Student: The target is the PilZ domain of the flagellar brake protein YcgR from Janthinobacterium sp.: QRREFYRVPTPLTAPVSCTVPYTTEGVTIEVATTLHNISGGGVSLVDEKKLLSTTIGLTYQNCKIVLPGSGLITVALQVRNVLELTLTNGKSINRIGCEFINPSNGTLATVQKYIT

The starting nanobody, numbered sequentially, is: EVQLVESGGGLVQPGRSLTLSCAASGFTVDDYLVGWYRQAPGKQRELVAAILRDLTIYADSVKGRFTISRDNAKNSIYLQMNSLRPEDTALYYCARLAPYNRNEPSVWGQGTQVTVSS

The predicted pose of the binder on its target:
């Protein structure tokens, strides 16, 4: 039986960054996103420039999240859902719900410290 | 089947311009990191320019002279090459690079030759 994780919103005045790296054929890009929320089981990403693939089940490897007051984590994030939002200025963004894949105990402890 | 077909190469004088085209089939170009590579005789293949959505990347040697663009309706990418120099002479390849999935192979076209000579 699966337990739901409590999601903690990140404040707009103190955004939490998530860097999604991607290297192929001598090209490295790092896609900068921010968190909409975080739990012990995953995060929701705000992809303002729609740079990330939204394929359900895709795993973003080696994502770096800087949690204020708690530390840096490096995680694998698997896409579970996608919501396209139109902002009040007419701009369209993606909000991507992700699950942590095989997080270490240290990663989980760092996330819990931030949430508490 | 994923395919990339380049066109637009040729022989041009220094200082002139060319536009390369790459027609893609079997995938949507807007969903992938796609771009142009080139290989001159005796050299390794090198990145020229790449595009993912609104993000563009250029090699230092071509910045300010070359522009990559995408037409989603034609499922195509382009390389506008201005102020061409003899050192731009190379076989130019269009490539679909894997997005965020290390197990998905890169796909390459057969290339189009650009020769810059007097």
């Amino acid at each position: 039986q699966r337990r739901e994780f409590y999601r903690v919103p990140t404040p707009l005045t103190a955004p939490v960054s998530c860097t999604v790296p991607y290297t192929t054929e001598g090209v490295t890009i790092e896609v900068a996103t921010t968190l909409h929320n975080i739990s012990g089981g995953g995060v929701s990403l705000v992809d303002e420039k729609k740079l990330l693939s939204t394929t359900i089940g895709l795993t973003y490897q080696n994502c770096k999240i800087v949690l204020p007051g708690s530390g840096l984590i490096t995680v694998a994030l698997q896409v579970r859902n996608v919501l396209e939002l139109t902002l009040t200025n007419g701009k369209s963004i993606n909000r991507i719900g992700c699950e942590f894949i095989n997080p270490s105990n240290g990663t989980l402890a760092t996330v819990q410290k931030y949430i508490t | 089947e994923v395919q990339l077909v380049e066109s637009g190469g040729g022989l041009v004088q220094p200082g002139r311009s060319l536009t390369l085209s790459c027609a893609a089939s079997g995938f949507t170009v807007d969903d992938y990191l796609v771009g142009w590579y080139r290989q001159a005789p005796g050299k390794q293949r090198e990145l020229v320019a790449a595009i993912l959505r609104d993000l563009t990347i250029y090699a230092d040697s071509v910045k300010g002279r070359f522009t990559i663009s995408r037409d989603n309706a034609k499922n195509s990418i382009y390389l506008q090459m201005n102020s061409l120099r003899p050192e731009d002479t190379a076989l130019y390849y269009c490539a679909r690079l894997a997005p965020y999935n290390r197990n998905e192979p890169s796909v390459w076209g057969q290339g189009t030759q650009v020769t810059v000579s007097s």

Every structure and binding outcome here is predicted rather than measured.

What does Ile57→Val, in the binder's CDR2, do in the first round?

Tutor: It comes out ahead in the prediction and becomes the current lead. Ile57 rests against target Ile29, whereas the smaller valine meets target Val27, as binder Ala50 now does too. Trimming the side chain may let this face settle better against the target strand.

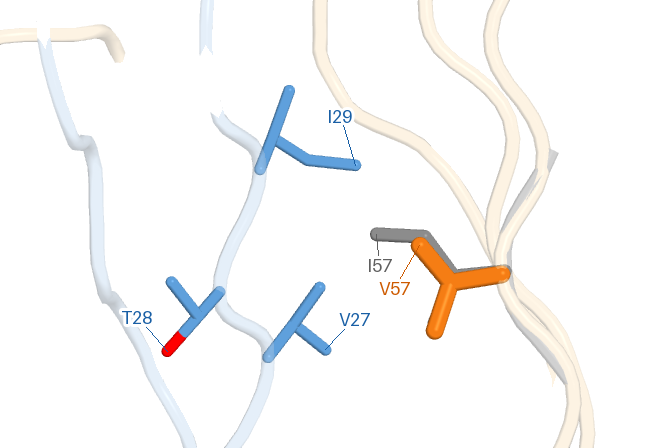
Ile57→Val near target Val27 and Ile29, with the old side chain gray, the new one orange and target residues blue. Each close-up shows one of several predicted models, with close polar atoms joined by dashes; the description keeps to bonds found in a majority of the models.

Student: What about Tyr100→Trp, in CDR3?

Tutor: It comes out about level, so tyrosine stays. Both rings touch target Tyr22 and Leu52. Tryptophan exchanges target Val20 and Tyr60 for Val31, Ser53 and Leu58, apparently an even trade.

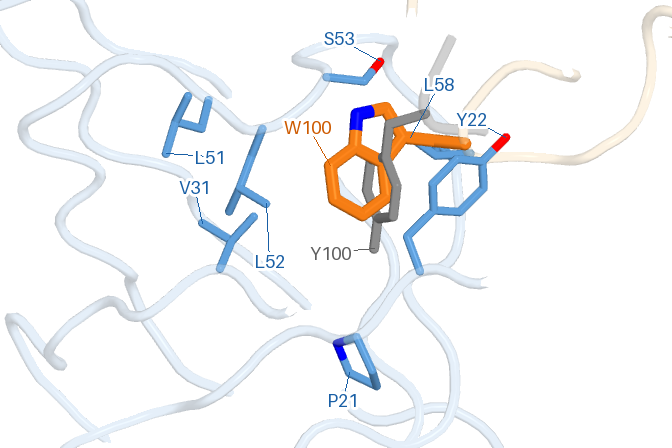
Tyr100→Trp among target Tyr22, Val31 and Leu52.

Student: And Tyr100→Trp + Asn101→Asp?

Tutor: That pair is slightly more likely to bind, by the model, and both are kept. Asn101 only leans on target Leu58, while aspartate adds hydrogen bonds to target Ser53 and Thr55. Since tryptophan alone changes little, the gain probably involves the carboxylate, a good acceptor for such polar partners.

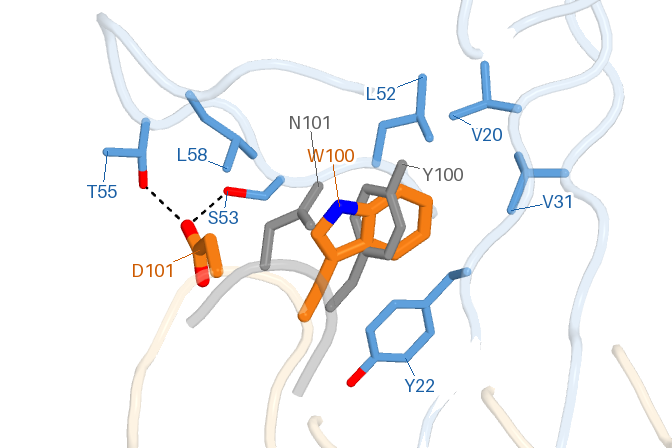
Tyr100→Trp + Asn101→Asp with target Tyr22, Ser53 and Thr55.

Student: How does Trp100→Met fare?

Tutor: It falls behind in the prediction. Methionine reaches much of the same hydrophobic patch but misses target Val20, and binder Asp101 loses its bond to target Ser53. A flexible chain may fill this space less well than a broad ring.

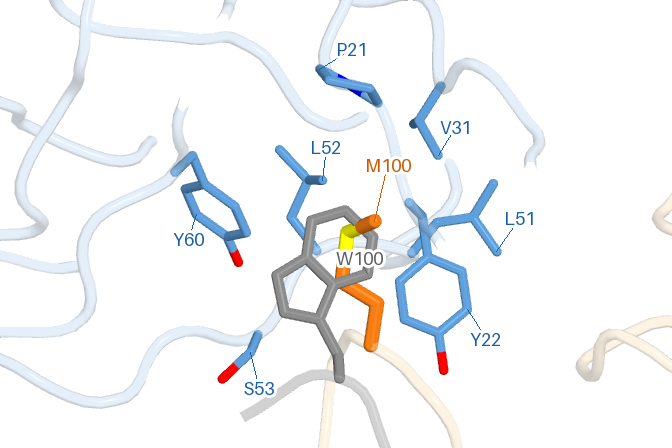
Trp100→Met among target Tyr22, Val31, Leu52 and Tyr60.

Student: And Trp100→Leu?

Tutor: By the model, it is less likely to bind, so tryptophan remains. Leucine touches only target Tyr22 and Tyr60, and binder Asp101 loses both hydrogen bonds. Being hydrophobic seems insufficient here without an aromatic ring's reach.

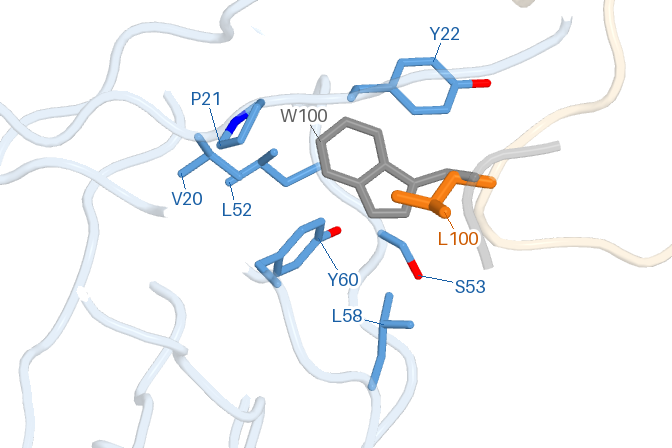
Trp100→Leu near target Val20, Tyr22 and Tyr60.

Student: What happens next door with Asp101→Tyr?

Tutor: The prediction puts it behind. Tyrosine still lies against target Ser53 and Leu58, but the hydrogen bonds to target Ser53 and Thr55 disappear. Extra bulk apparently cannot substitute for them.

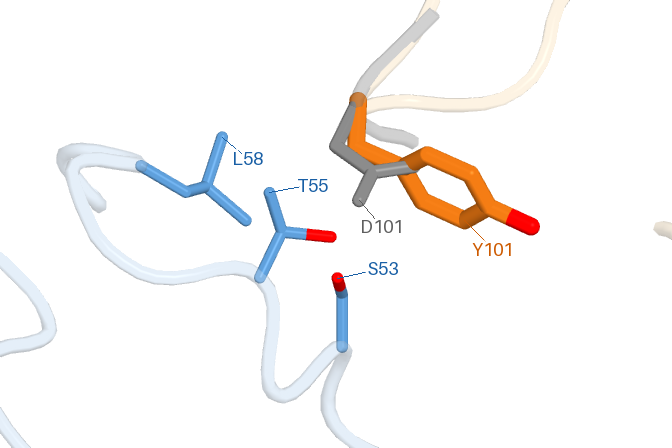
Asp101→Tyr beside target Ser53, Thr55 and Leu58.

Student: Back in CDR2, what does Arg53→Lys do?

Tutor: The design is about as likely to bind, by the model, and arginine stays. Either positive side chain touches target Leu51. Binder Asp54 loses its salt bridge to target Lys49, with no evident net cost.

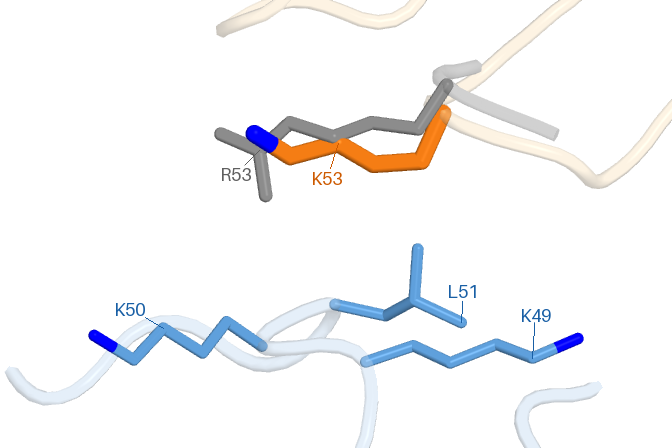
Arg53→Lys near target Lys49, Lys50 and Leu51.

Student: And Pro99→Leu, in CDR3?

Tutor: This comes out ahead in the prediction and joins the current lead. Proline's backbone hydrogen bond to target Tyr22 gives way to leucine packing against that residue, while binder Trp100 gains a bond to the backbone of target Leu51. Covering the tyrosine with a nonpolar side chain plausibly helps.

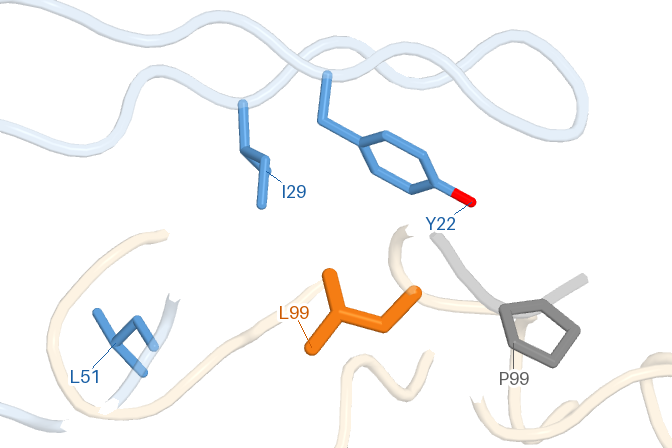
Pro99→Leu with target Tyr22, Ile29 and Leu51.

Student: What comes of Ala98→Arg + Asp101→Gly in the same loop?

Tutor: Binding is less likely, by the model. Arg98 keeps alanine's backbone bond to target Tyr22, but glycine only grazes target Ser53 and Thr55, and binder Trp100 loses its own bond to that tyrosine. Removing aspartate is a plausible cause, though this round cannot separate the replacements.

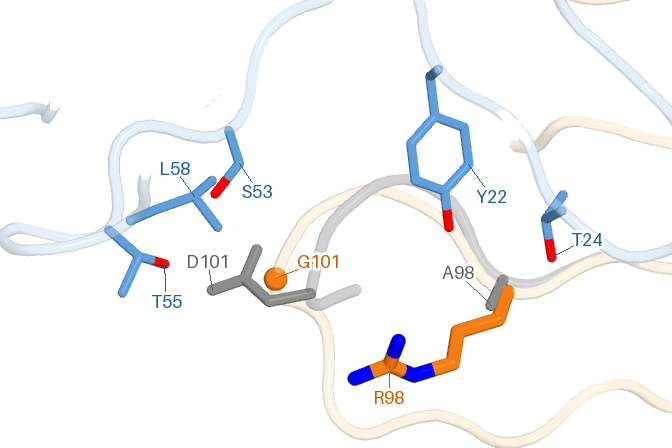
Ala98→Arg + Asp101→Gly near target Tyr22, Ser53 and Thr55.

Student: And Leu97→Asn + Asp101→Ser?

Tutor: That pair comes out behind in the prediction. Asn97 trades leucine's packing against target Thr24 for a hydrogen bond to its backbone. Ser101 touches target Leu51 instead of bonding to Ser53 and Thr55. Either change could be responsible.

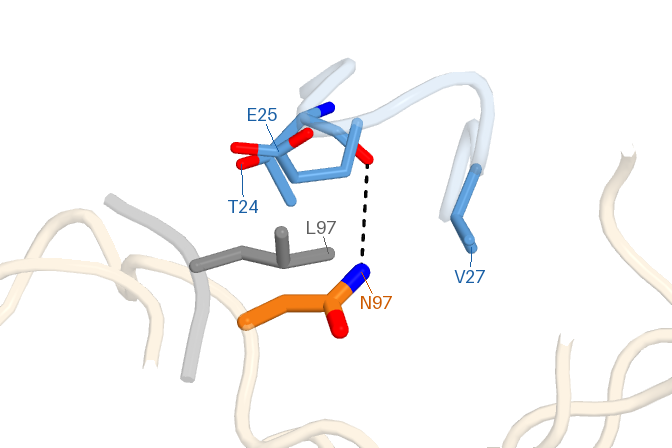
Leu97→Asn beside target Thr24, Glu25 and Val27.

Student: What about Asp31→Asn + Ala98→Pro, in CDR1 and CDR3?

Tutor: The design is more likely to bind, by the model, and both carry forward. Binder position 31 has no stable contact either way, and Pro98 retains the backbone bond to target Tyr22. Elsewhere, binder Leu99 gains a backbone bond to that tyrosine, and binder Ser106 bonds to target Glu25. Proline may stiffen the loop usefully, but neither replacement can take sole credit.

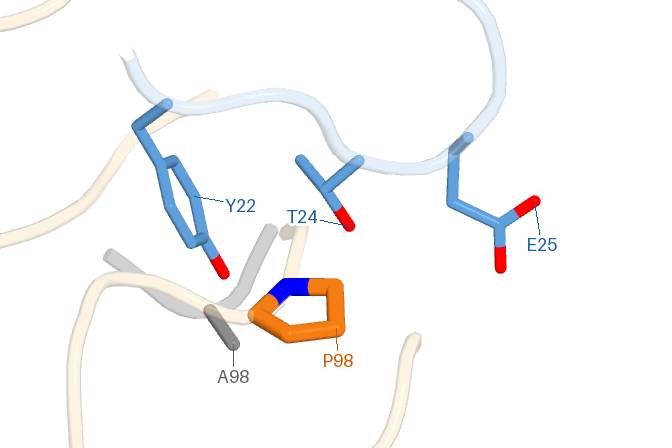
Ala98→Pro near target Tyr22, Thr24 and Glu25.

Student: How does Arg53→Ala do?

Tutor: It edges slightly ahead in the prediction and is kept. Alanine still touches target Leu51, and binder Arg102 gains a hydrogen bond to that residue's backbone. Unlike arginine or lysine, alanine brings no positive charge near target Lys49 and Lys50, which might help.

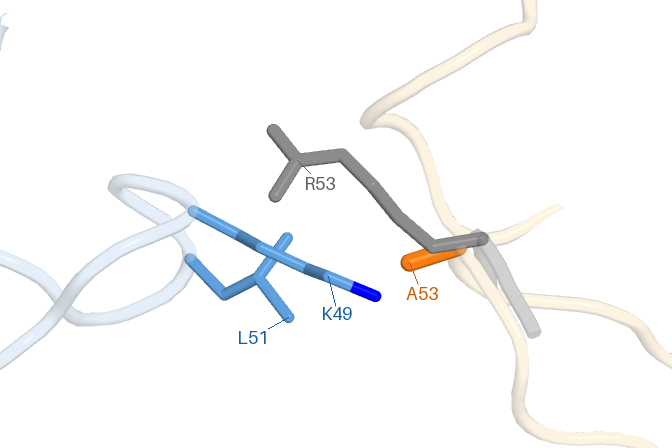
Arg53→Ala beside target Lys49 and Leu51.

Student: And Ala50→Ile, also in CDR2?

Tutor: The prediction is essentially unchanged, so alanine stays. It only brushes target Val27, and isoleucine merely brushes target Val27 and Ile29. The added bulk finds no firm contact.

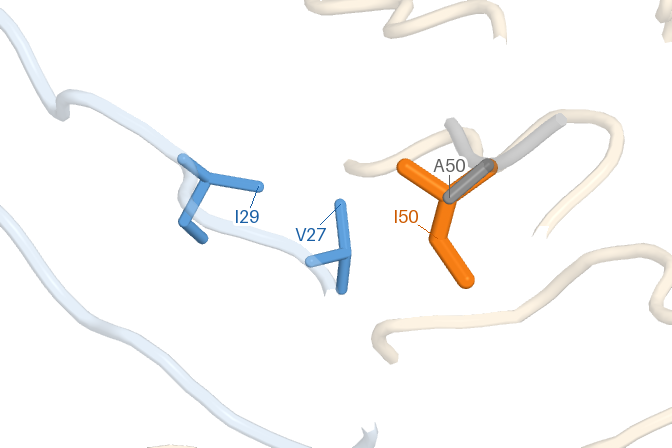
Ala50→Ile near target Val27 and Ile29.

Student: What does Ser106→Asn do, late in CDR3?

Tutor: It makes binding less likely, by the model. Both residues hydrogen-bond to target Glu25, so that contact doesn't explain it. Binder Tyr37 and Leu97 lose packing against target Glu25 and Thr24 respectively, suggesting that the larger amide disturbs its surroundings.

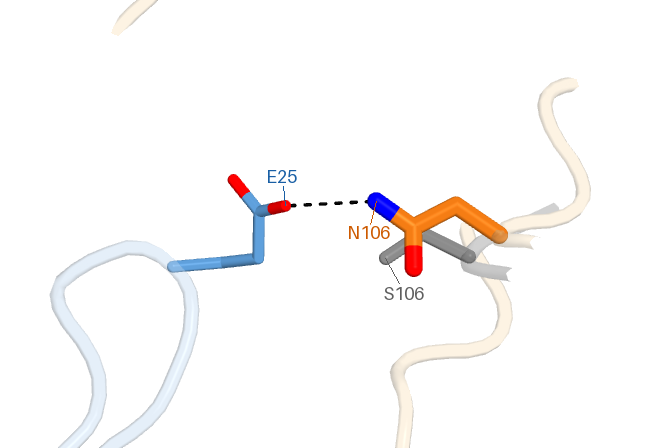
Ser106→Asn beside target Glu25.

Student: And Asn31→Asp + Trp100→Tyr?

Tutor: Together they come out behind in the prediction. Binder position 31 still has no lasting contact, while tyrosine keeps tryptophan's partners and adds a hydrogen bond to the backbone of target Val20. The contacts leave the decline unexplained.

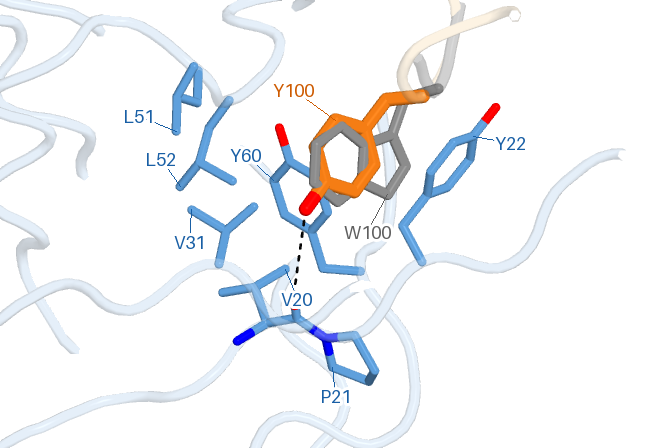
Trp100→Tyr among target Val20, Tyr22, Leu52 and Tyr60.

Student: What about Arg102→Thr, in CDR3?

Tutor: It is less likely to bind, by the model. Threonine loses arginine's hydrogen bond to the backbone of target Leu51, and binder Asp101 lets go of target Ser53 and Thr55. The long arginine may hold this stretch of loop in place.

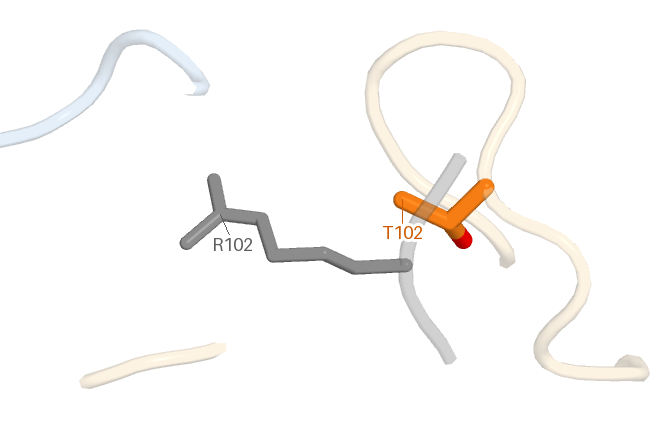
Arg102→Thr, with no target residue close enough to be drawn.

Student: And Trp100→Tyr by itself?

Tutor: It is about level with the current lead in the prediction, so tryptophan stays. Both rings cover target Val20, Tyr22, Val31, Leu52 and Tyr60. That points to binder Asn31→Asp as the liability in the earlier pair, at least alongside tyrosine, despite its lack of steady contact.

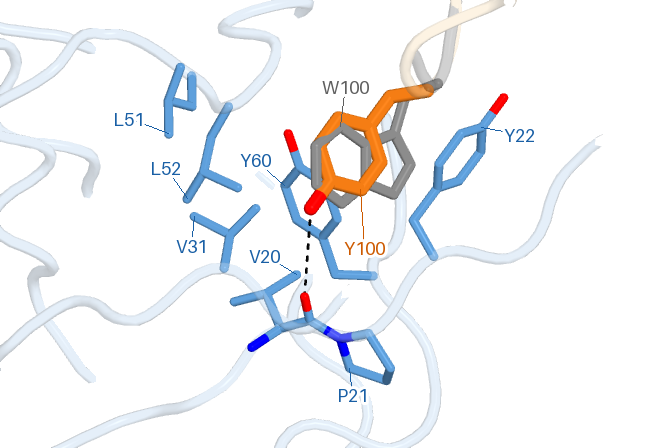
Trp100→Tyr with target Val20, Tyr22, Val31 and Tyr60.

Student: How does Leu55→Ile, in CDR2, fare?

Tutor: It comes out slightly ahead in the prediction and is kept. Leucine only skims target Glu30 and Val31, whereas isoleucine sits against that valine. Branching closer to the backbone may suit this surface.

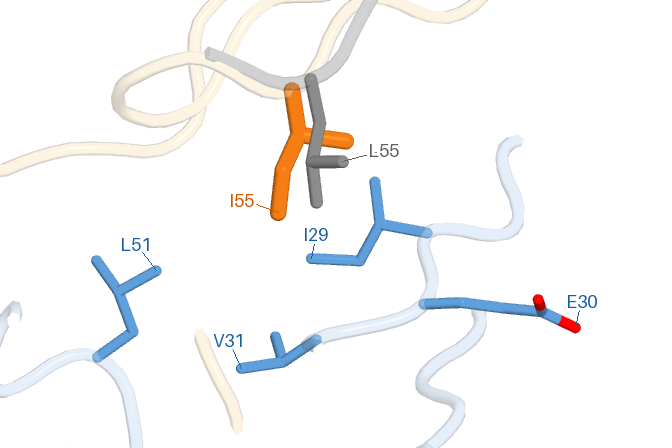
Leu55→Ile near target Ile29, Glu30 and Val31.

Student: Which design is best overall?

Tutor: That one, carrying Asp31→Asn + Arg53→Ala + Leu55→Ile + Ile57→Val + Ala98→Pro + Pro99→Leu + Tyr100→Trp + Asn101→Asp. By the model, it is far more likely to bind than the start, and its interface is predicted with confidence. Its sequence is: EVQLVESGGGLVQPGRSLTLSCAASGFTVDNYLVGWYRQAPGKQRELVAAILADITVYADSVKGRFTISRDNAKNSIYLQMNSLRPEDTALYYCARLPLWDRNEPSVWGQGTQVTVSS

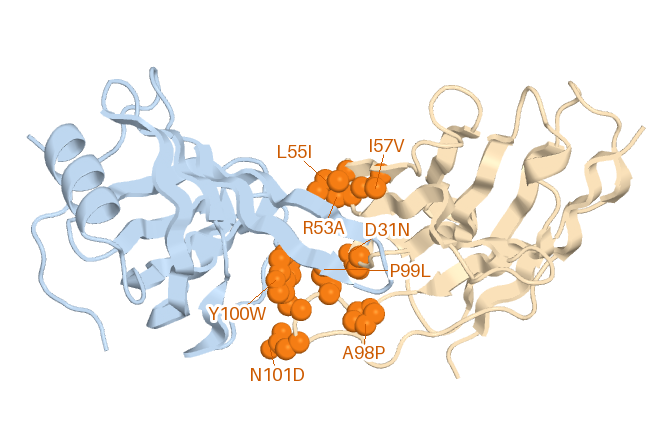
The whole final complex, with the target pale blue, the binder pale orange and side chains that differ from the start as orange spheres.

Student: So what does this target want from a binder?

Tutor: The predictions favor an interface carried by CDR3. Position 100 suits a large aromatic, tryptophan or tyrosine, against target Val20, Tyr22, Val31, Leu52 and Tyr60. Binder Leu99 covers target Tyr22, while the backbones of Pro98 and Trp100 hydrogen-bond to it. Polar anchors flank these: Asp101 for target Ser53 and Thr55, Arg102 for the backbone of target Leu51, and a small Ser106 for target Glu25.

In CDR2, they favor modest nonpolar side chains: Val57 against target Val27 and Ile29 and, by slight margins, Ala53 and Ile55. In CDR1, asparagine appears preferable to aspartate at 31. They argue against methionine or leucine at 100, threonine at 102, asparagine at 106, and giving up Asp101, whose every replacement here, alone or paired, comes out behind.